# Side-chain substitutions in a minibinder against an ArsR-type helix-turn-helix domain

A lysine on the short loop between two strands is the landmark of the site considered here, on an HTH arsR-type domain-containing protein. Beside these strands, helices present a valine, a proline, serines and arginines. The binder is an 84-residue helical miniprotein. All structures and binding outcomes are computational estimates, and none has been measured.

Target sequence: MSAARDQGHVLDPRQAQALKKKMKPEPVLRELSETFKALGDLTRTRIIFLLSQAELSVGDVAQILVLSPSAVSHQLRLLRNLHLVKVRRQGKTSFYCLDDQHIENLFREGLRHVAER

Starting binder sequence: MSEQLERLKEATLEYLEFKMEELKDSPHYKDLKELYEAVKSVPFESEEDFRWEVEDLFQAFVAKYGPGPGYEEDFDKIIERITS

Folding the sequences together gives this model.
Amino acid sequence: MSAARDQGHVLDPRQAQALKKKMKPEPVLRELSETFKALGDLTRTRIIFLLSQAELSVGDVAQILVLSPSAVSHQLRLLRNLHLVKVRRQGKTSFYCLDDQHIENLFREGLRHVAER
Amino acid sequence: MSEQLERLKEATLEYLEFKMEELKDSPHYKDLKELYEAVKSVPFESEEDFRWEVEDLFQAFVAKYGPGPGYEEDFDKIIERITS
């Protein structure tokens, strides 16, 4: 009905319904929201940056960032639980890196965005 | 099983508390207290996970502060001593 478009609606009802059907399930969007919340912390951002450059232990991160081992361990547990980092044990030492290529790409694009302003 | 894990963590913390009392007037007290609090925050999912997290933390302390009282040995060796 052309009258509905004349009343300030940009999309007709069929176009609106088509977009509504494209919406991702609520649990997926909620998980994505939690991921962005985790990335919105400066300390976690610094840790993620280091892990994008190298596979590192708790001690390595603590030394480089001048943070206590307890603080780093806590942040890495949170990041691991959110599937942003993964861990590999070799002997008595645990090494952390970004969980997958998608997280690496997400962080890299964010850095590019900030740098291109 | 959670009882055994809780007893392991309790024994570990009791060992560190003993070291803290022994060294309460030492310049090492501050670092030892930091280690104690760090161990206290380690999760309780299993005995193996607890041992893994604490050993990782001990190694991180050695890397940052050098070997010190309460973590100058591997955690496994400390456990053998406090359970014997």
């Amino acid at each position: 009905m052309s009258a509905a478009r004349d009343q300030g609606h940009v999309l007709d009802p069929r176009q609106a319904q088509a977009l509504k059907k494209k919406m991702k399930p609520e649990p997926v969007l909620r998980e994505l929201s939690e991921t962005f919340k985790a990335l919105g912390d400066l300390t976690r951002t610094r840790i993620i940056f280091l892990l994008s450059q190298a596979e590192l232990s708790v001690g390595d991160v603590a030394q480089i960032l001048v943070l206590s081992p307890s603080a780093v361990s806590h942040q890495l547990r949170l990041l691991r639980n959110l599937h942003l980092v993964k861990v590999r044990r070799q002997g008595k030492t645990s090494f952390y890196c970004l969980d997958d290529q998608h997280i690496e790409n997400l962080f890299r694009e964010g850095l590019r965005h900030v740098a291109e302003r | 099983m959670s009882e055994q894990l809780e007893r392991l963590k309790e024994a570990t913390l009791e060992y560190l508390e003993f070291k803290m009392e022994e060294l309460k007037d030492s310049p090492h007290y501050k670092d030892l207290k930091e280690l104690y609090e760090a161990v206290k925050s380690v999760p309780f999912e299993s005995e193996e996970d607890f041992r893994w997290e604490v050993e990782d933390l001990f190694q991180a302390f050695v890397a940052k502060y050098g070997p010190g009282p309460g973590y100058e040995e591997d955690f496994d060796k400390i456990i053998e001593r406090i359970t014997s």

Each mutant is made from, and compared with, the working design, meaning the best sequence up to that point. The starting binder cannot be placed on the target with confidence.

(1) Were the binder to take on D74E, the predicted result would be a loss of binding. The substitution lengthens an acidic side chain on helix 4. Neither sequence has a reliable placement, so contacts cannot explain the difference, and the starting binder remains the working design.

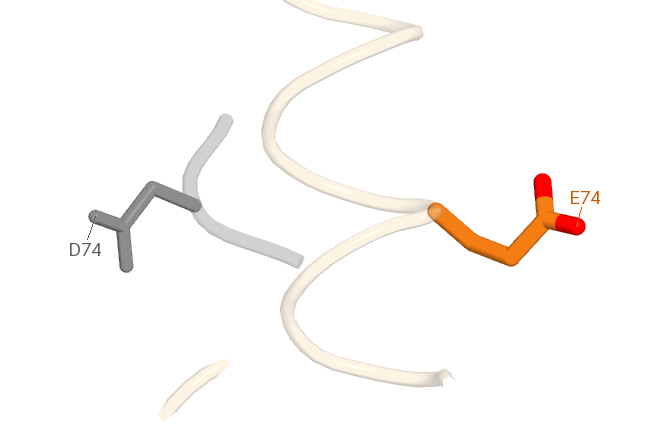
D74E, with the old binder laid onto the new pose, the old side chain gray and the new one orange; target residues, blue in other close-ups, are too distant to be drawn. Throughout, dashed lines are the polar contacts of just the one model drawn; the text goes by what most predictions agree on, which may be fewer bonds.

(2) For A38Y, F44Y and F61M together, predicted binding improves greatly relative to the working design. A defined complex now appears. Binder Y38, on helix 2, lies against target S70, S73 and H74; loop residue Y44 grazes target R77; and M61, on helix 3, rests on target P69. The larger side chain at 38 plausibly covers surface that alanine cannot reach, but no substitution can be credited alone. All three are carried forward.

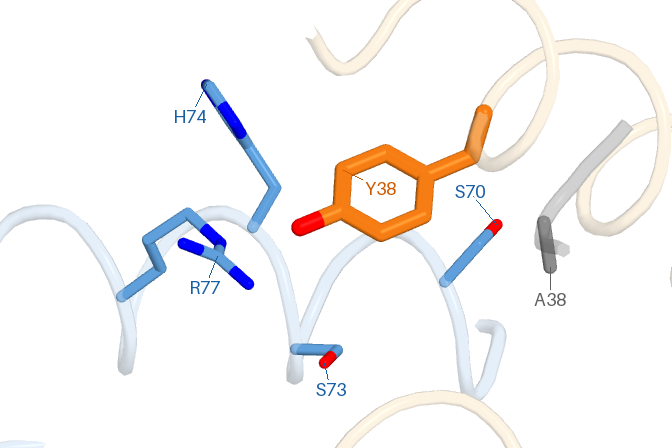
A38Y with target S70, S73, H74 and R77.

(3) When L57G is introduced, the modelled complex is weaker. The leucine, on binder helix 3, fits against target P69, S70 and S73, whereas glycine makes no lasting contact. Binder E53 gains a salt bridge to target R80, but binder D49 loses its bridge to R77, and binder D31 and A60 leave target S68 and V58, respectively. Glycine probably leaves a gap and may loosen the helix. Leucine stays.

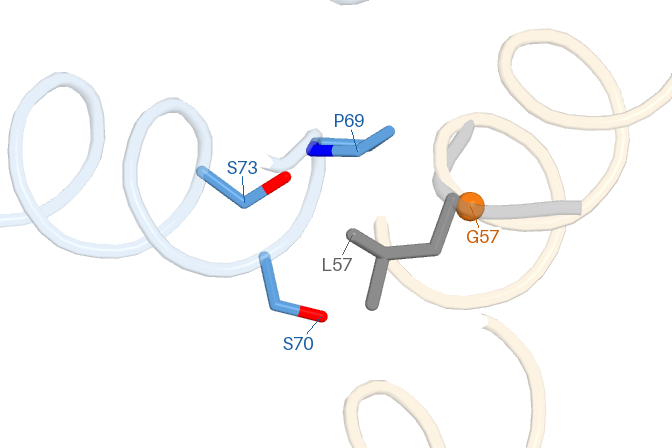
L57G with target P69, S70 and S73.

(4) The computed result for D56V is much weaker binding. The aspartate, on binder helix 3, touches target V58 and hydrogen-bonds to the backbone and side chain of target S94. Valine keeps only the V58 contact, and binder W52, E55 and D74 all lose hold of target K92. This suggests that the carboxylate positions the helix against the target strand and its adjoining loop. Aspartate is retained.

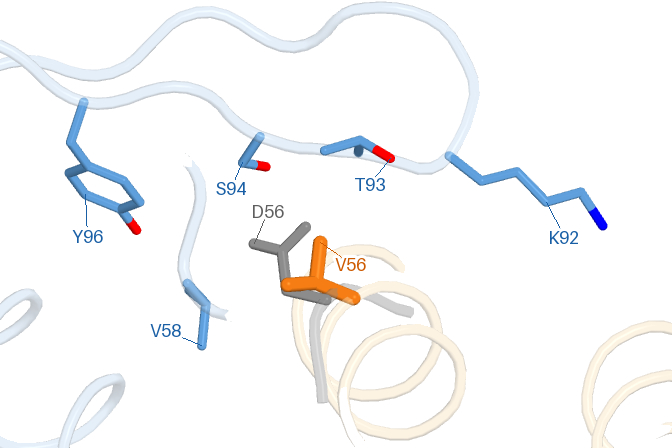
D56V with target V58, K92, T93, S94 and Y96.

(5) Predicted affinity after A60L is sharply reduced. The alanine, on binder helix 3, sits against target V58 and P69, and leucine also reaches target G59. Although binder Q59 gains contact with target K92, binder D56 loses its bond to the target S94 backbone, and binder W52 and D31 part from target K92 and S68. The added bulk seems to wedge the surfaces apart, and alanine is kept.

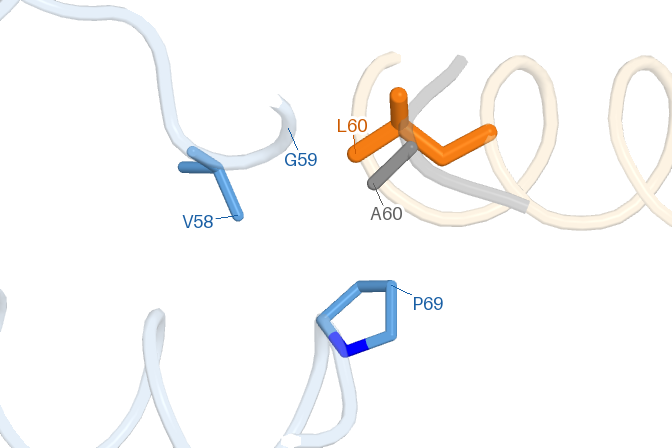
A60L with target V58, G59 and P69.

(6) Were the binder to carry E55Y, the expected result would be an improvement in binding. The glutamate, on helix 3, lies against target K92, while the tyrosine only brushes that lysine in this model. The contacts therefore do not account for the gain. E55Y joins the working design.

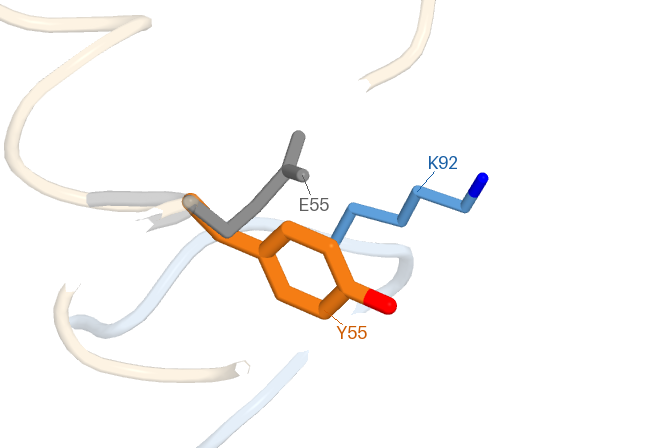
E55Y with target K92.

(7) With D56W, predicted binding deteriorates severely. The binder's aspartate touches target V58 and bonds to target S94, whereas the tryptophan mutant has no dependable placement. Since both the small valine and the large tryptophan fare badly, loss of the carboxylate is a likely common cause, perhaps compounded here by crowding. The mutant is set aside.

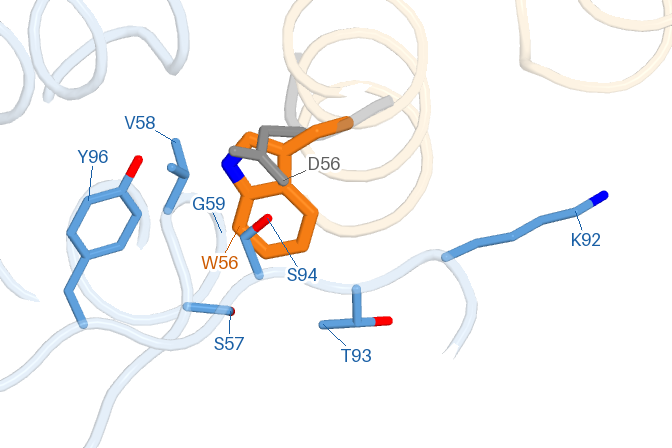
D56W with nearby target residues, including V58, K92, S94 and Y96.

(8) When Y44Q, M61F and D74V are introduced together, the complex is predicted to be far weaker. Beforehand, binder Y44 rests on target R77 and binder M61 on target P69, while binder D74 has no persistent partner. Afterwards, the binding arrangement is uncertain. Losing the ring at 44 or restoring the stiffer phenylalanine at 61 could matter, but the three effects cannot be separated. None is kept.

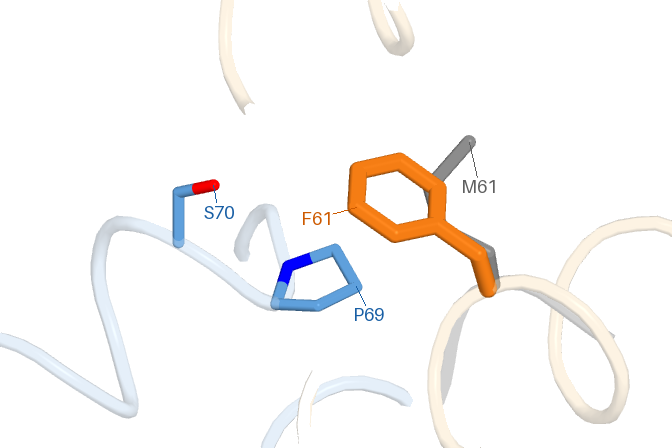
M61F with target P69 and S70.

(9) Computation for Y44W gives weaker binding. Either aromatic side chain reaches from the binder loop to target R77. With tryptophan, however, binder D49 loses its salt bridge to R77, binder E53 its hydrogen bond to target S73, and binder D56 its contact with target V58. The larger ring may disturb the polar network around the arginine. Tyrosine remains.

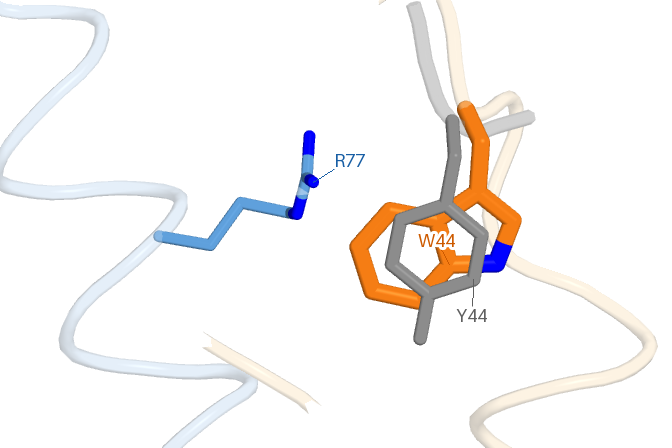
Y44W with target R77.

(10) Expected affinity after Y38S, W52E and D76E is greatly reduced. Serine at binder position 38 gives up the tyrosine's contacts with target S70, S73 and H74. On helix 3, W52 lies against target R89 and K92; glutamate keeps only R89, adding a salt bridge to it. On helix 4, either acid at 76 pairs with target K92. Lost aromatic surface may outweigh the new charge pair, although the individual effects are unresolved. The working design is unchanged.

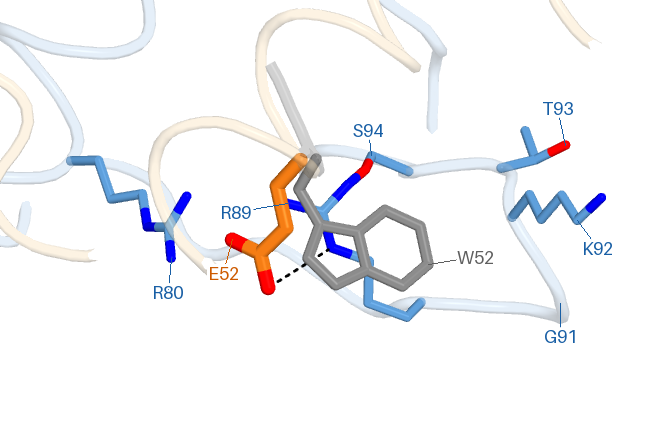
W52E with target R80, R89, G91, K92, T93 and S94.

(11) Were the binder to adopt K64E, a loss of binding would be predicted. The lysine, on helix 3, lightly touches target L67 and S68, and the glutamate makes equally faint contact with target G59 and Q63. Such marginal contacts offer no clear explanation for the cost of reversing the charge. Lysine is retained.

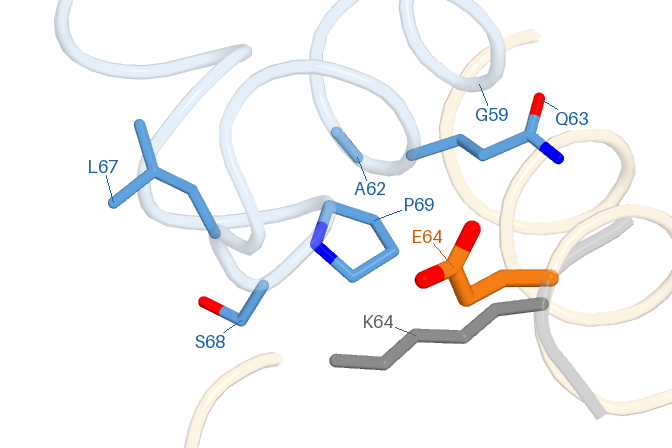
K64E with nearby target residues, including G59, Q63, L67 and S68.

(12) For L35I, modelled binding improves relative to the working design. Both isomers, on binder helix 2, just graze target S70, so the gain has no evident source at the interface. Moving the side-chain branch might adjust packing within the binder, but this is conjecture. L35I is carried forward.

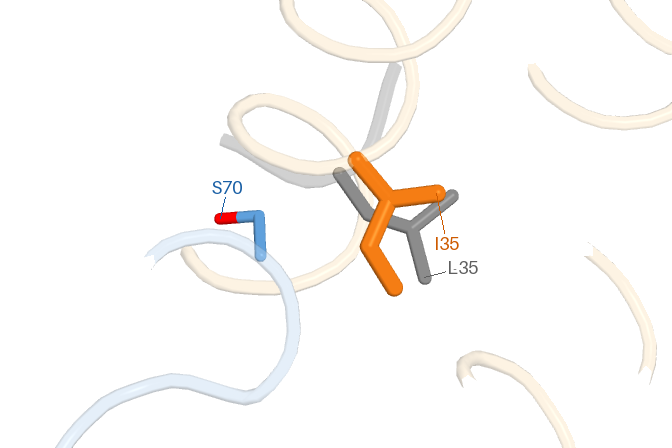
L35I with target S70.

(13) When L57D is introduced, the computed complex is much weaker. Aspartate trades the leucine's fit against target P69, S70 and S73 for a hydrogen bond to S73. Binder D31 gains contact with target P69, and binder E53 with target R77 and R80, but binder Y38 withdraws from S70 and S73, and binder Y44 from R77. Together with the glycine mutant, this suggests a need for nonpolar bulk, with a partly buried charge perhaps adding to the penalty. Leucine stays.

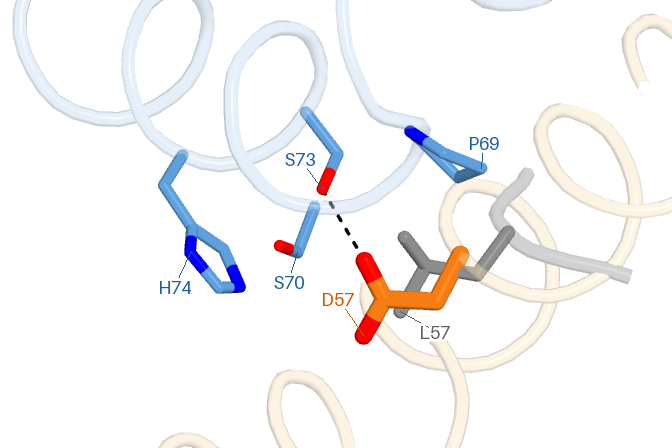
L57D with target P69, S70, S73 and H74.

(14) The computed outcome for D76N is essentially unaltered binding. The salt bridge from binder helix 4 to target K92 becomes a hydrogen bond, so a neutral amide appears to serve about as well as the acid. With no advantage shown, the working design keeps aspartate.

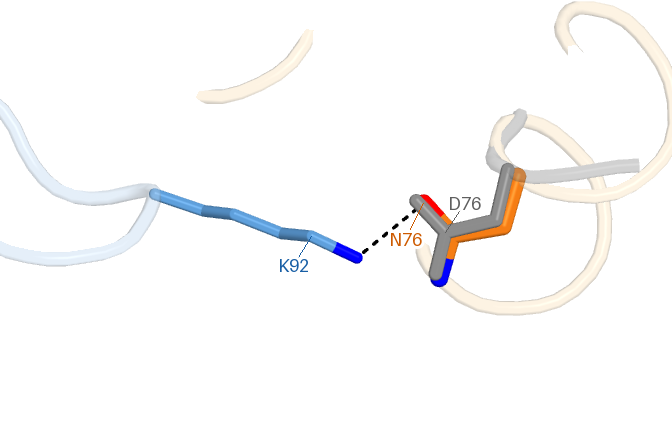
D76N with target K92.

(15) Predicted affinity after E72D is about the same. The glutamate, on binder helix 4, only skims target K92, and the shorter aspartate has no regular partner. Binder W52 also loses contact with target G91, at no apparent cost. Position 72 seems peripheral, and the substitution is not adopted.

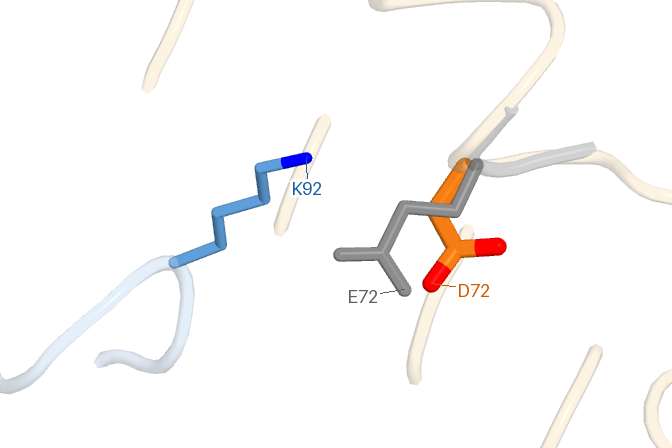
E72D with target K92.

(16) Were the binder to take on D56L, Q59Y and D76W, the predicted result would be a large loss of binding. In the working design, binder D56 touches target V58 and hydrogen-bonds to target S94 and Y96. Binder Q59, also on helix 3, bonds to target T93 and the K92 backbone, and binder D76 pairs with K92. The mutant cannot be placed reliably. The result agrees with the other replacements of D56, although the two new rings may also contribute. None of the three is kept.

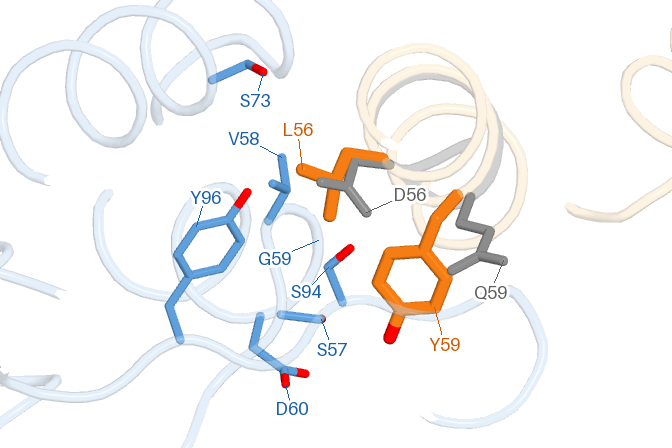
Q59Y and D56L, with the mutant laid onto the earlier design's pose, near target residues including V58, S73, S94 and Y96.

The best design overall carries L35I, A38Y, F44Y, E55Y and F61M. It has a confidently modelled interface and is predicted to bind far better than the starting sequence.

Final binder sequence: MSEQLERLKEATLEYLEFKMEELKDSPHYKDLKEIYEYVKSVPYESEEDFRWEVYDLFQAMVAKYGPGPGYEEDFDKIIERITS

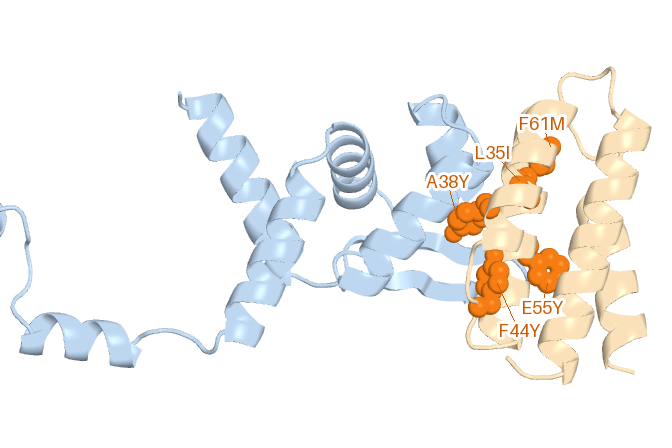
The whole final complex, with the target pale blue, the binder pale orange and the side chains that differ from the start as orange spheres.

Against this target, the predictions favor an interface centred on binder helix 3. Its core is an aspartate at 56 to hydrogen-bond with target S94 and Y96, a leucine at 57 to cover target P69, S70 and S73, and a small alanine at 60 against target V58 and P69. Binder tyrosines at 38 and 44 lie along the target helix bearing H74 and R77; they are favored as a group with methionine at 61.

Around this core, binder D49 and E53 supply acids for target R77, with D49 also reaching R80, although neither position is varied here. The target's K92 loop is met by the binder's aromatic W52 and Y55, the amide of Q59, and an acid or amide at 76. Tyrosine at 55, isoleucine at 35 and lysine at 64 are each preferred to the alternative tried, for reasons the contacts leave open.

The predictions disfavor hydrophobic replacements at binder position 56, glycine or an acid at 57, and extra bulk at 60 or 44. A new hydrogen bond or salt bridge is not enough to recommend a mutant that gives up close packing or displaces neighbouring contacts.